The starting design was an 86-residue minibinder against DNA-deoxyinosine glycosylase from Alphaproteobacteria. All structures and binding effects described here were computed, and none was measured.

Target sequence: MSAASRASHFPPVVDASTRLLILGSLPGDASLKVAQYYAHPQNAFWRLVSGVLGEPLADQPYEARLQRLKARGVGLWDVIASAERSGSLDAAIRLPVHADLPGLIRSLPNLRAVAFNGGKAAGLF

Starting binder: MARRRRRRSSGELIELLFDLAALGDDDDSYSNEIYIVDLDDGLVRKRLALPDGRSLERTYRAENLEEAAEVVQEVAAEFRREKERL

A model of the two together, with the target as the first chain:
Amino acid sequence: MSAASRASHFPPVVDASTRLLILGSLPGDASLKVAQYYAHPQNAFWRLVSGVLGEPLADQPYEARLQRLKARGVGLWDVIASAERSGSLDAAIRLPVHADLPGLIRSLPNLRAVAFNGGKAAGLF
Amino acid sequence: MARRRRRRSSGELIELLFDLAALGDDDDSYSNEIYIVDLDDGLVRKRLALPDGRSLERTYRAENLEEAAEVVQEVAAEFRREKERL
């Protein structure tokens, strides 16, 4: 058993115009390594969101993707602020510190919906 | 002549979120499910995409954010228990 390491989530990608907040549980190792949401090569997030919004986000630099999401009223965050984890699996998450999701939700005047991407994110809400 | 809307309505955005039901969480063992809490009408929707292309969907009503959080947690706990029985 390797020693557990502590991972921290990323800052929320939101602004006053955010209408939909998409929440994961805790970034995986690929995402943490490059400090980018949904960076694992097998994760279809950017491709599917590109189709949903009708914009070629997956072909753009990461920061441009974030700006386009915010312009379309879409925000990103994770429900776990930090935790210990061996490897990348959600089942290995220990000692979680939860993000202040109720506070963020109350601070967004135009928020209309929150989507939990995955059962772990929903269970930890 | 193609006409493109620059901004979708709230209802269209919510429906498009269900297209995200096939997204995986980075580390979630149930990568084919999504929960949507609609803050305007209080609906909590859960969708689980199945390998055969069908989806299972349940809808619940909550009157405020605190009740919605309770519904989401209860549904997630029930689903986890159902998976453990299978």

The binder's first strand paired with a target strand, with backbone hydrogen bonds running from Tyr35, Val37 and the nearby loop residue Leu39 to target Phe116, Val114 and Arg112. Its first helix laid leucines and Ile14 against a hydrophobic surface that included target Leu20, Leu48, Val52 and Ala113. Its second helix covered target Ile105, Ala122 and Phe125, while an acidic loop placed binder Asp25 and Asp27 near the like charge of target Asp90.

## Round 1: S10D/D27H

The S10D/D27H change was predicted to help binding. On the first helix, Ser10 had only grazed target Arg112, whereas Asp10 formed salt bridges with target Arg19 and Arg112. His27 made no lasting contact but removed a negative charge beside target Asp90. Either replacement could have improved the charge match, and both entered the running best.

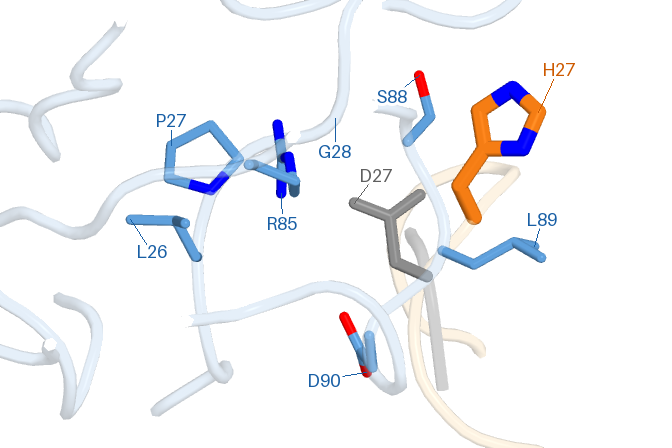
D27H near target Leu89 and Asp90, with the old side chain gray, the new one orange and target residues blue. Each close-up shows one of several predicted models, with close polar atoms joined by dashes; only those that persist from model to model count as bonds in the text.

## Round 2: L17M/A21I

Introduced into the binder, L17M/A21I gave a predicted affinity that was conserved. Met17 still lay against target Leu20 and traded target Val52 for Ile22, apparently an even exchange of hydrophobic contacts. Position 21 had no stable partner as either residue. The running best was unchanged.

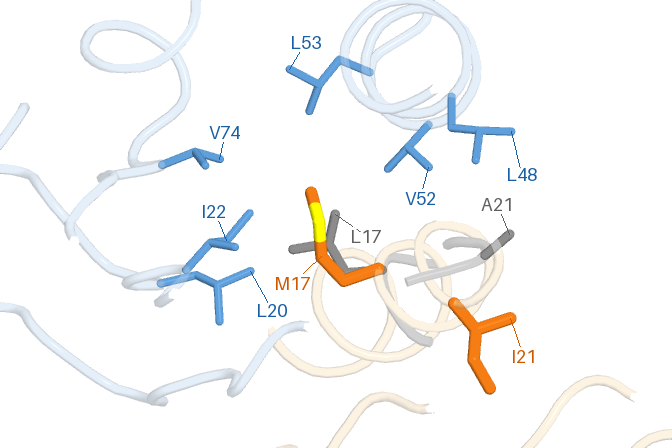
L17M/A21I with target Leu20, Ile22 and Val52.

## Round 3: D26H/A76N

The D26H/A76N variant was expected to bind about as strongly as the running best. His26 gave up faint loop contacts with target Gly28 and Asn43, and position 76 only skimmed target Gly119 and Gly123 before and after. Both sites appeared peripheral, and neither replacement was kept.

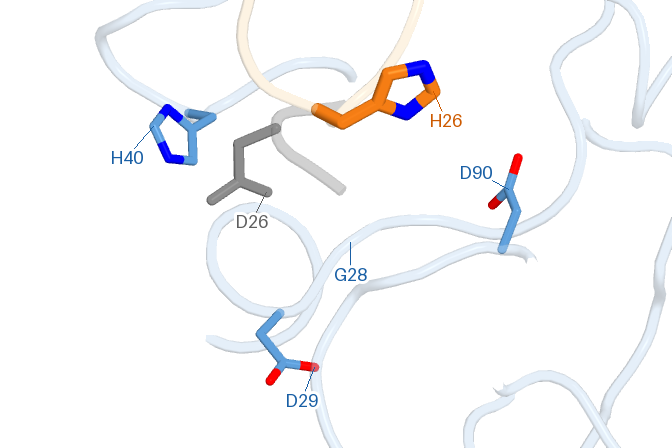
D26H with target Gly28, Asp29, His40 and Asp90.

## Round 4: L39F

The L39F change helped modelled binding. Phe39 preserved the backbone hydrogen bond to target Arg112 and the packing along target residues 111 to 114, while also reaching target Ile105. The larger ring plausibly covered more hydrophobic surface in this pose, and it was carried forward.

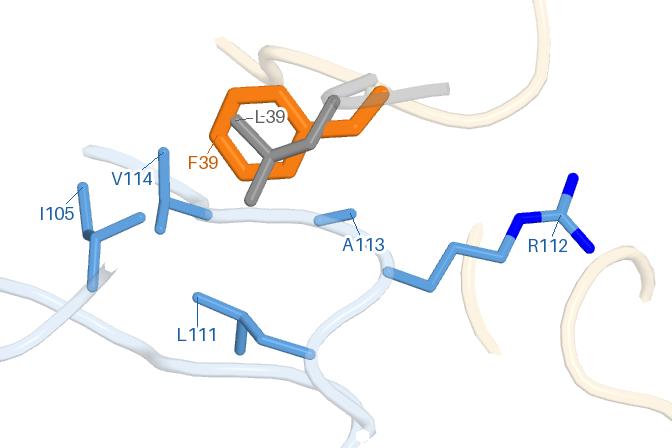
L39F with target Ile105 and Leu111 through Val114.

## Round 5: L17M/D25W/H27F

With L17M/D25W/H27F, computed affinity was compromised. Two loop positions that had made little or no contact became engaged: Trp25 with target Tyr38, Phe45 and Asn117, and Phe27 with target His40 and Asn43. Met17 exchanged target Val52 for Ile22 and Ala115. The added contacts did not explain the decline, and the set was dropped.

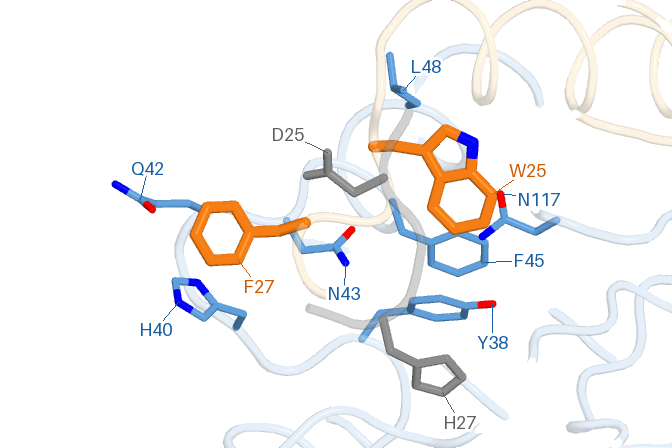
D25W/H27F with target Tyr38, His40, Asn43, Phe45 and Asn117.

## Round 6: L16R/L20A

The L16R/L20A variant was predicted to bind more strongly. Arg16 kept the leucine's packing against target Val52 and added a hydrogen bond to its backbone, as a long side chain with a polar tip can. Binder Ala20 no longer reached target Leu48, while binder Asp41 gained a salt bridge to target Arg112. The polar gains may have outweighed the lost packing, and the pair joined the running best.

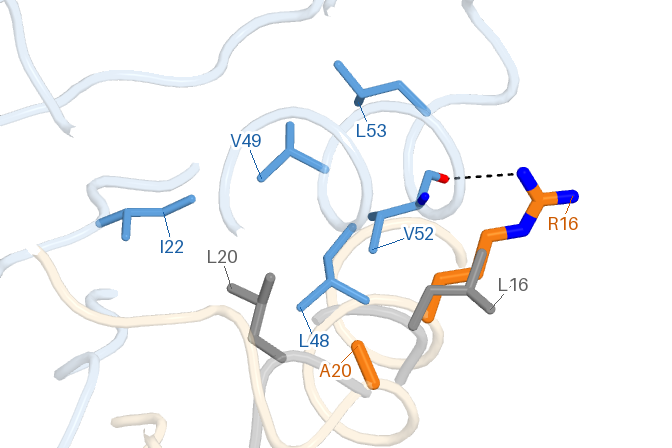
L16R/L20A with target Leu48, Val49 and Val52.

## Round 7: D25G/V37A/L65F

The D25G/V37A/L65F change hurt predicted binding. Gly25 lost a backbone hydrogen bond to target Asn43. Ala37 kept its strand pairing, and Phe65 extended to target Leu101, Val114 and Phe116. A looser loop or alanine's weaker preference for strands might have been responsible, but the effects could not be separated. None was retained.

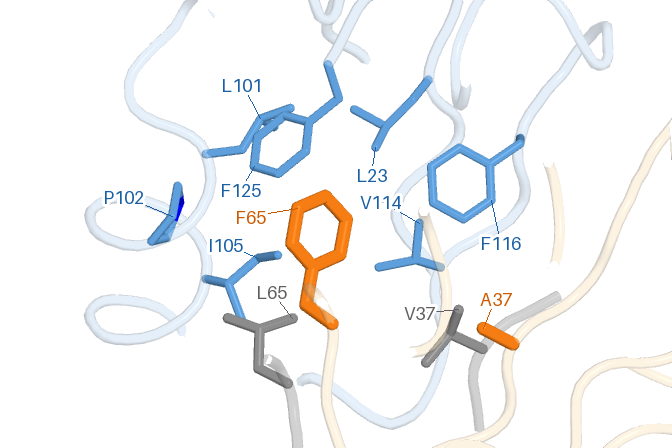
V37A/L65F with target Leu101, Ile105, Val114, Phe116 and Phe125.

## Round 8: Y35V/L65Q

Introducing Y35V/L65Q left modelled affinity about the same. Val35 reproduced the tyrosine's backbone bond and its packing against target Phe116 and Ala122, suggesting that the ring was dispensable. Gln65 loosened contact with target Pro102, Ile105 and Phe125 at no evident net cost. The running best stood.

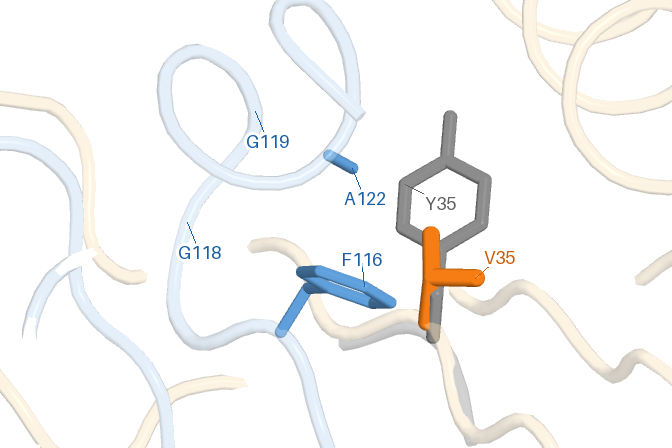
Y35V with target Phe116, Gly118, Gly119 and Ala122.

## Round 9: G11E/F39L/D40Q

The G11E/F39L/D40Q variant was expected to bind more strongly. Gln40 replaced a salt bridge to target Arg112 with a hydrogen bond, Glu11 only brushed that arginine, and Leu39 gave up target Ile105 while regaining Leu111. The pose shifted, and binder Ser9 formed hydrogen bonds with target Arg19. The benefit may have come from this repositioning, so it did not establish that leucine alone beat phenylalanine. All three were carried forward.

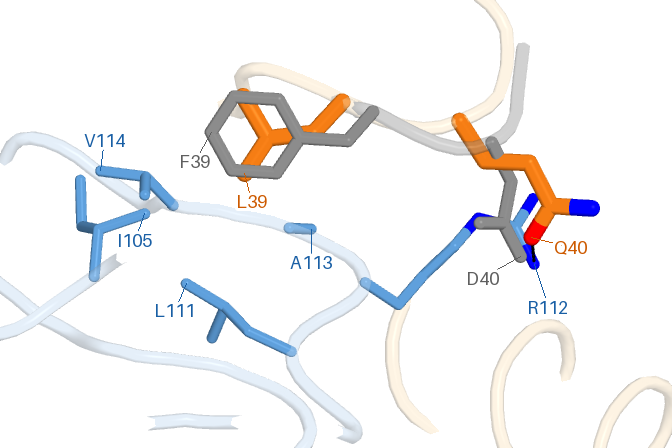
F39L/D40Q with target Ile105, Leu111 and Arg112.

## Round 10: I14Y/Q40D

The I14Y/Q40D change was predicted to hurt binding severely. Ile14 had rested on target Arg112 and Ala113, but Tyr14 held only Ala113. Asp40 recovered its salt bridge, while binder Ser9 lost its bonds to target Arg19. Since earlier designs had accommodated Asp40, the bulky tyrosine was the likelier cause, though it was not tested alone. Both were discarded.

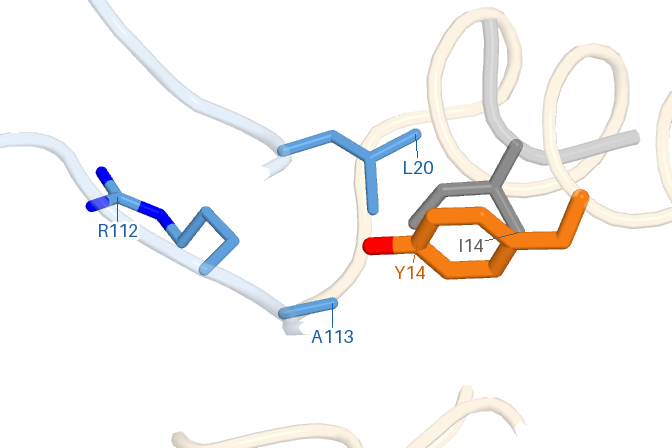
I14Y with target Leu20, Arg112 and Ala113.

## Round 11: D10N/E66K

Placed in the running best, D10N/E66K lowered computed affinity. Neutral Asn10 still touched target Arg19 but lost the salt bridge, and binder Ser9 also let go of that arginine. Lys66 retained little of the glutamate's contact with target Phe125. The weakened hold on Arg19 was a plausible cause, and the pair was set aside.

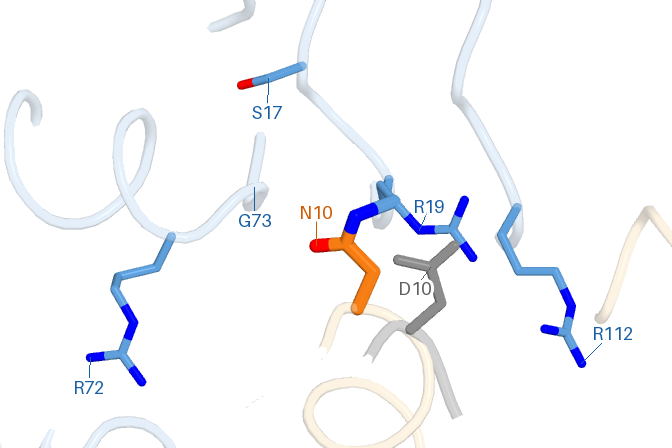
D10N with target Arg19, Arg72 and Arg112.

## Round 12: Y35L/I36V

The Y35L/I36V variant was predicted to bind about as strongly. Leu35 stayed paired with target Phe116 and moved its packing from target Gly118 to Phe116 and Ala122. Val36 settled against target Ala115, which the isoleucine had only grazed. The pose shifted and binder Ser9 lost its bonds to target Arg19, perhaps cancelling these gains. Neither replacement was adopted.

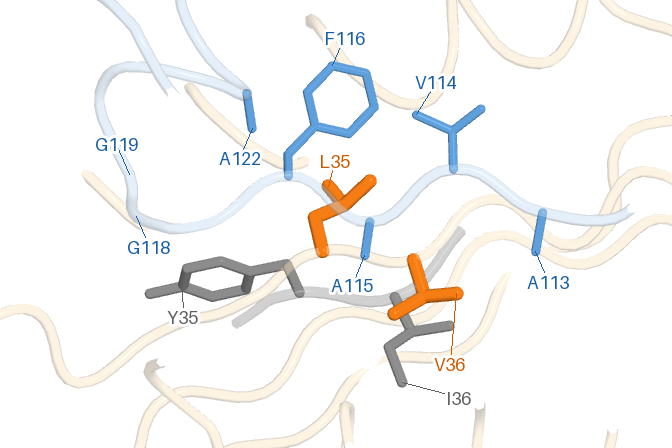
Y35L/I36V with target Val114, Ala115, Phe116 and Ala122.

## Round 13: Q40L/E66R

The Q40L/E66R change helped computed binding. Leu40 gave up the hydrogen bond to target Arg112 but still lay against it, possibly suiting the arginine's hydrocarbon stem. Arg66, like Lys66 earlier, scarcely reached target Phe125. Elsewhere, binder Glu11 gained a salt bridge to target Arg112 and binder Arg7 a hydrogen bond to target Asn110, although binder Arg6 brought a like charge near Arg112. The pair entered the running best, with neither replacement's share isolated.

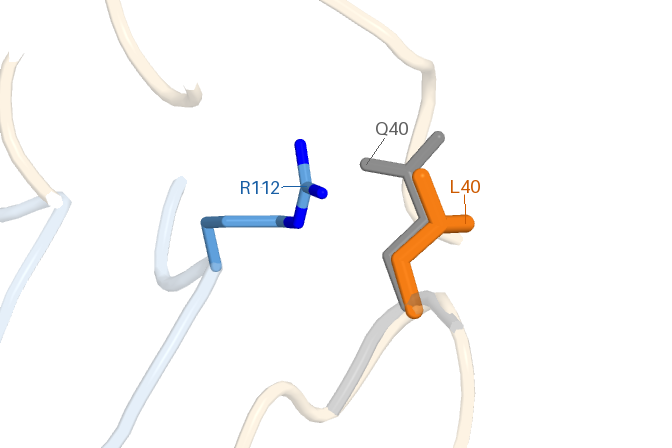
Q40L beside target Arg112.

## Round 14: R6Y/R7M

Introduced near the binder's N-terminus, R6Y/R7M compromised predicted affinity. Tyr6 removed the like charge beside target Arg112, but Met7 lost the hydrogen bond to target Asn110, and neither found a stable partner. Binder Arg16 also lost a bond to the backbone of target Gly51. These losses may have exceeded any relief from repulsion, and the arginines stayed.

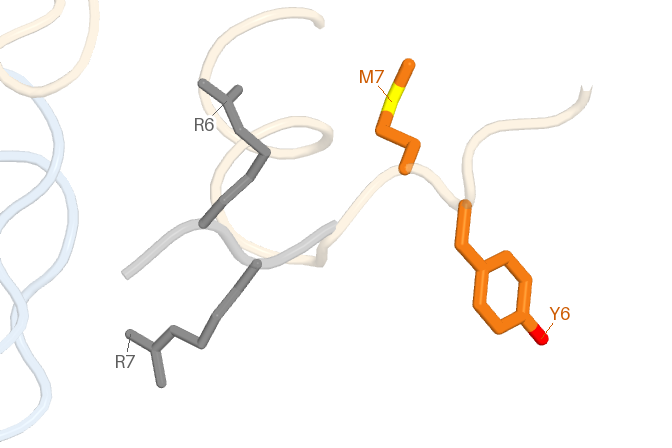
R6Y/R7M with the old binder laid onto the new pose and no target residue near enough to draw.

## Round 15: S29P/V72I

The S29P/V72I variant was expected to bind with similar strength. Loop position 29 had no lasting target contact either way. Ile72 added target Phe116 to its contact with Ala122, but neighbouring binder Gln73 traded packing for a hydrogen bond to the backbone of target Gly119. The exchange appeared balanced, and the running best remained.

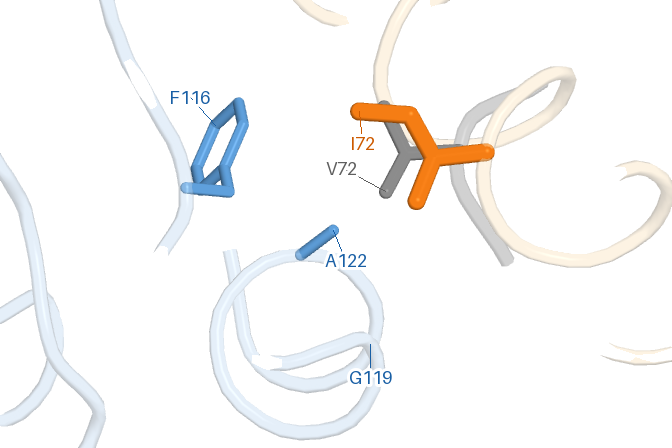
V72I with target Phe116, Gly119 and Ala122.

## Round 16: Y30L/L39F

The Y30L/L39F change greatly hurt modelled binding. Tyr30 had rested on target His40 and Asn43, whereas Leu30 moved to target Phe45 and Leu48. Phe39 again reached target Ile105, but the pose shifted, and hydrogen bonds from binder Arg7 and Ser9 were lost. Because L39F alone had been favorable earlier, either losing Tyr30 was costly or the ring no longer suited the altered design. Neither was kept.

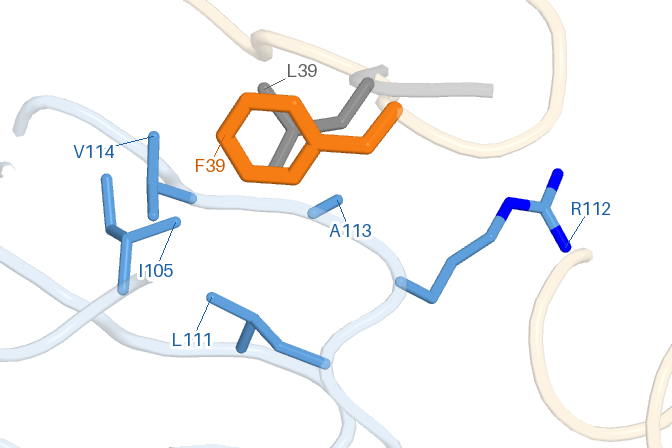
L39F among target Ile105, Leu111, Arg112, Ala113 and Val114.

## Round 17: R4W/V37K

With R4W/V37K, predicted affinity was severely compromised. Trp4 lost the arginine's hydrogen bond to the backbone of target Leu111. Lys37 kept the strand pairing but lost the valine's packing against target Val114 and Phe116, a hydrophobic patch probably ill suited to a charge. Either loss could have mattered, and both replacements were rejected.

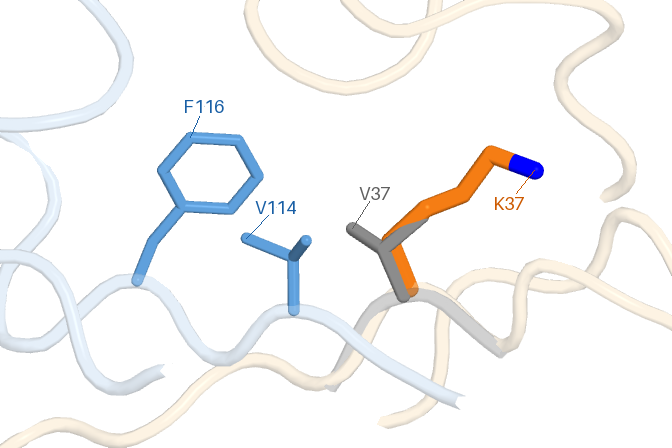
V37K with target Val114 and Phe116.

## The resulting design

The best design overall came from round 13 and was predicted to bind far better than the start, with a confidently modelled interface. It carried S10D/G11E/L16R/L20A/D27H/D40L/E66R.

Final binder: MARRRRRRSDEELIERLFDAAALGDDHDSYSNEIYIVDLLDGLVRKRLALPDGRSLERTYRAENLREAAEVVQEVAAEFRREKERL

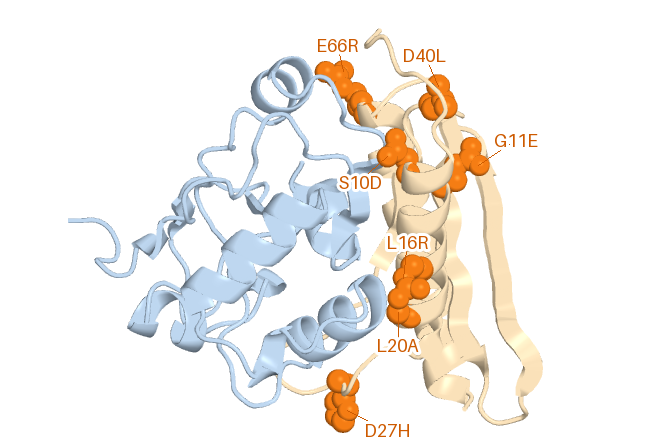
The whole final complex, with the target pale blue, the binder pale orange and side chains that differ from the start as orange spheres.

The predictions favored a binder that paired its backbone with target Arg112, Val114, Phe116 and Gly118 through positions 39, 37, 35 and 33, with hydrophobic packing on both sides from binder Leu13, Ile14, Leu17, Leu65, Ala69 and Val72. Valine was preferred at binder position 37, while 35 accepted tyrosine, valine or leucine. Position 39 took leucine or phenylalanine, with results that varied with the accompanying replacements.

Around this core, they favored acidic side chains at binder positions 10 and 11 facing target Arg19 and Arg112, an uncharged residue at 40, and arginines at 4, 7 and 16 donating hydrogen bonds. They disfavored variants with tyrosine at 14, alanine or lysine at 37, asparagine at 10, leucine in place of Tyr30, or large aromatics at 25 and 27. These preferences were inferred mostly from combined replacements, and extra contacts alone did not reliably improve predicted binding.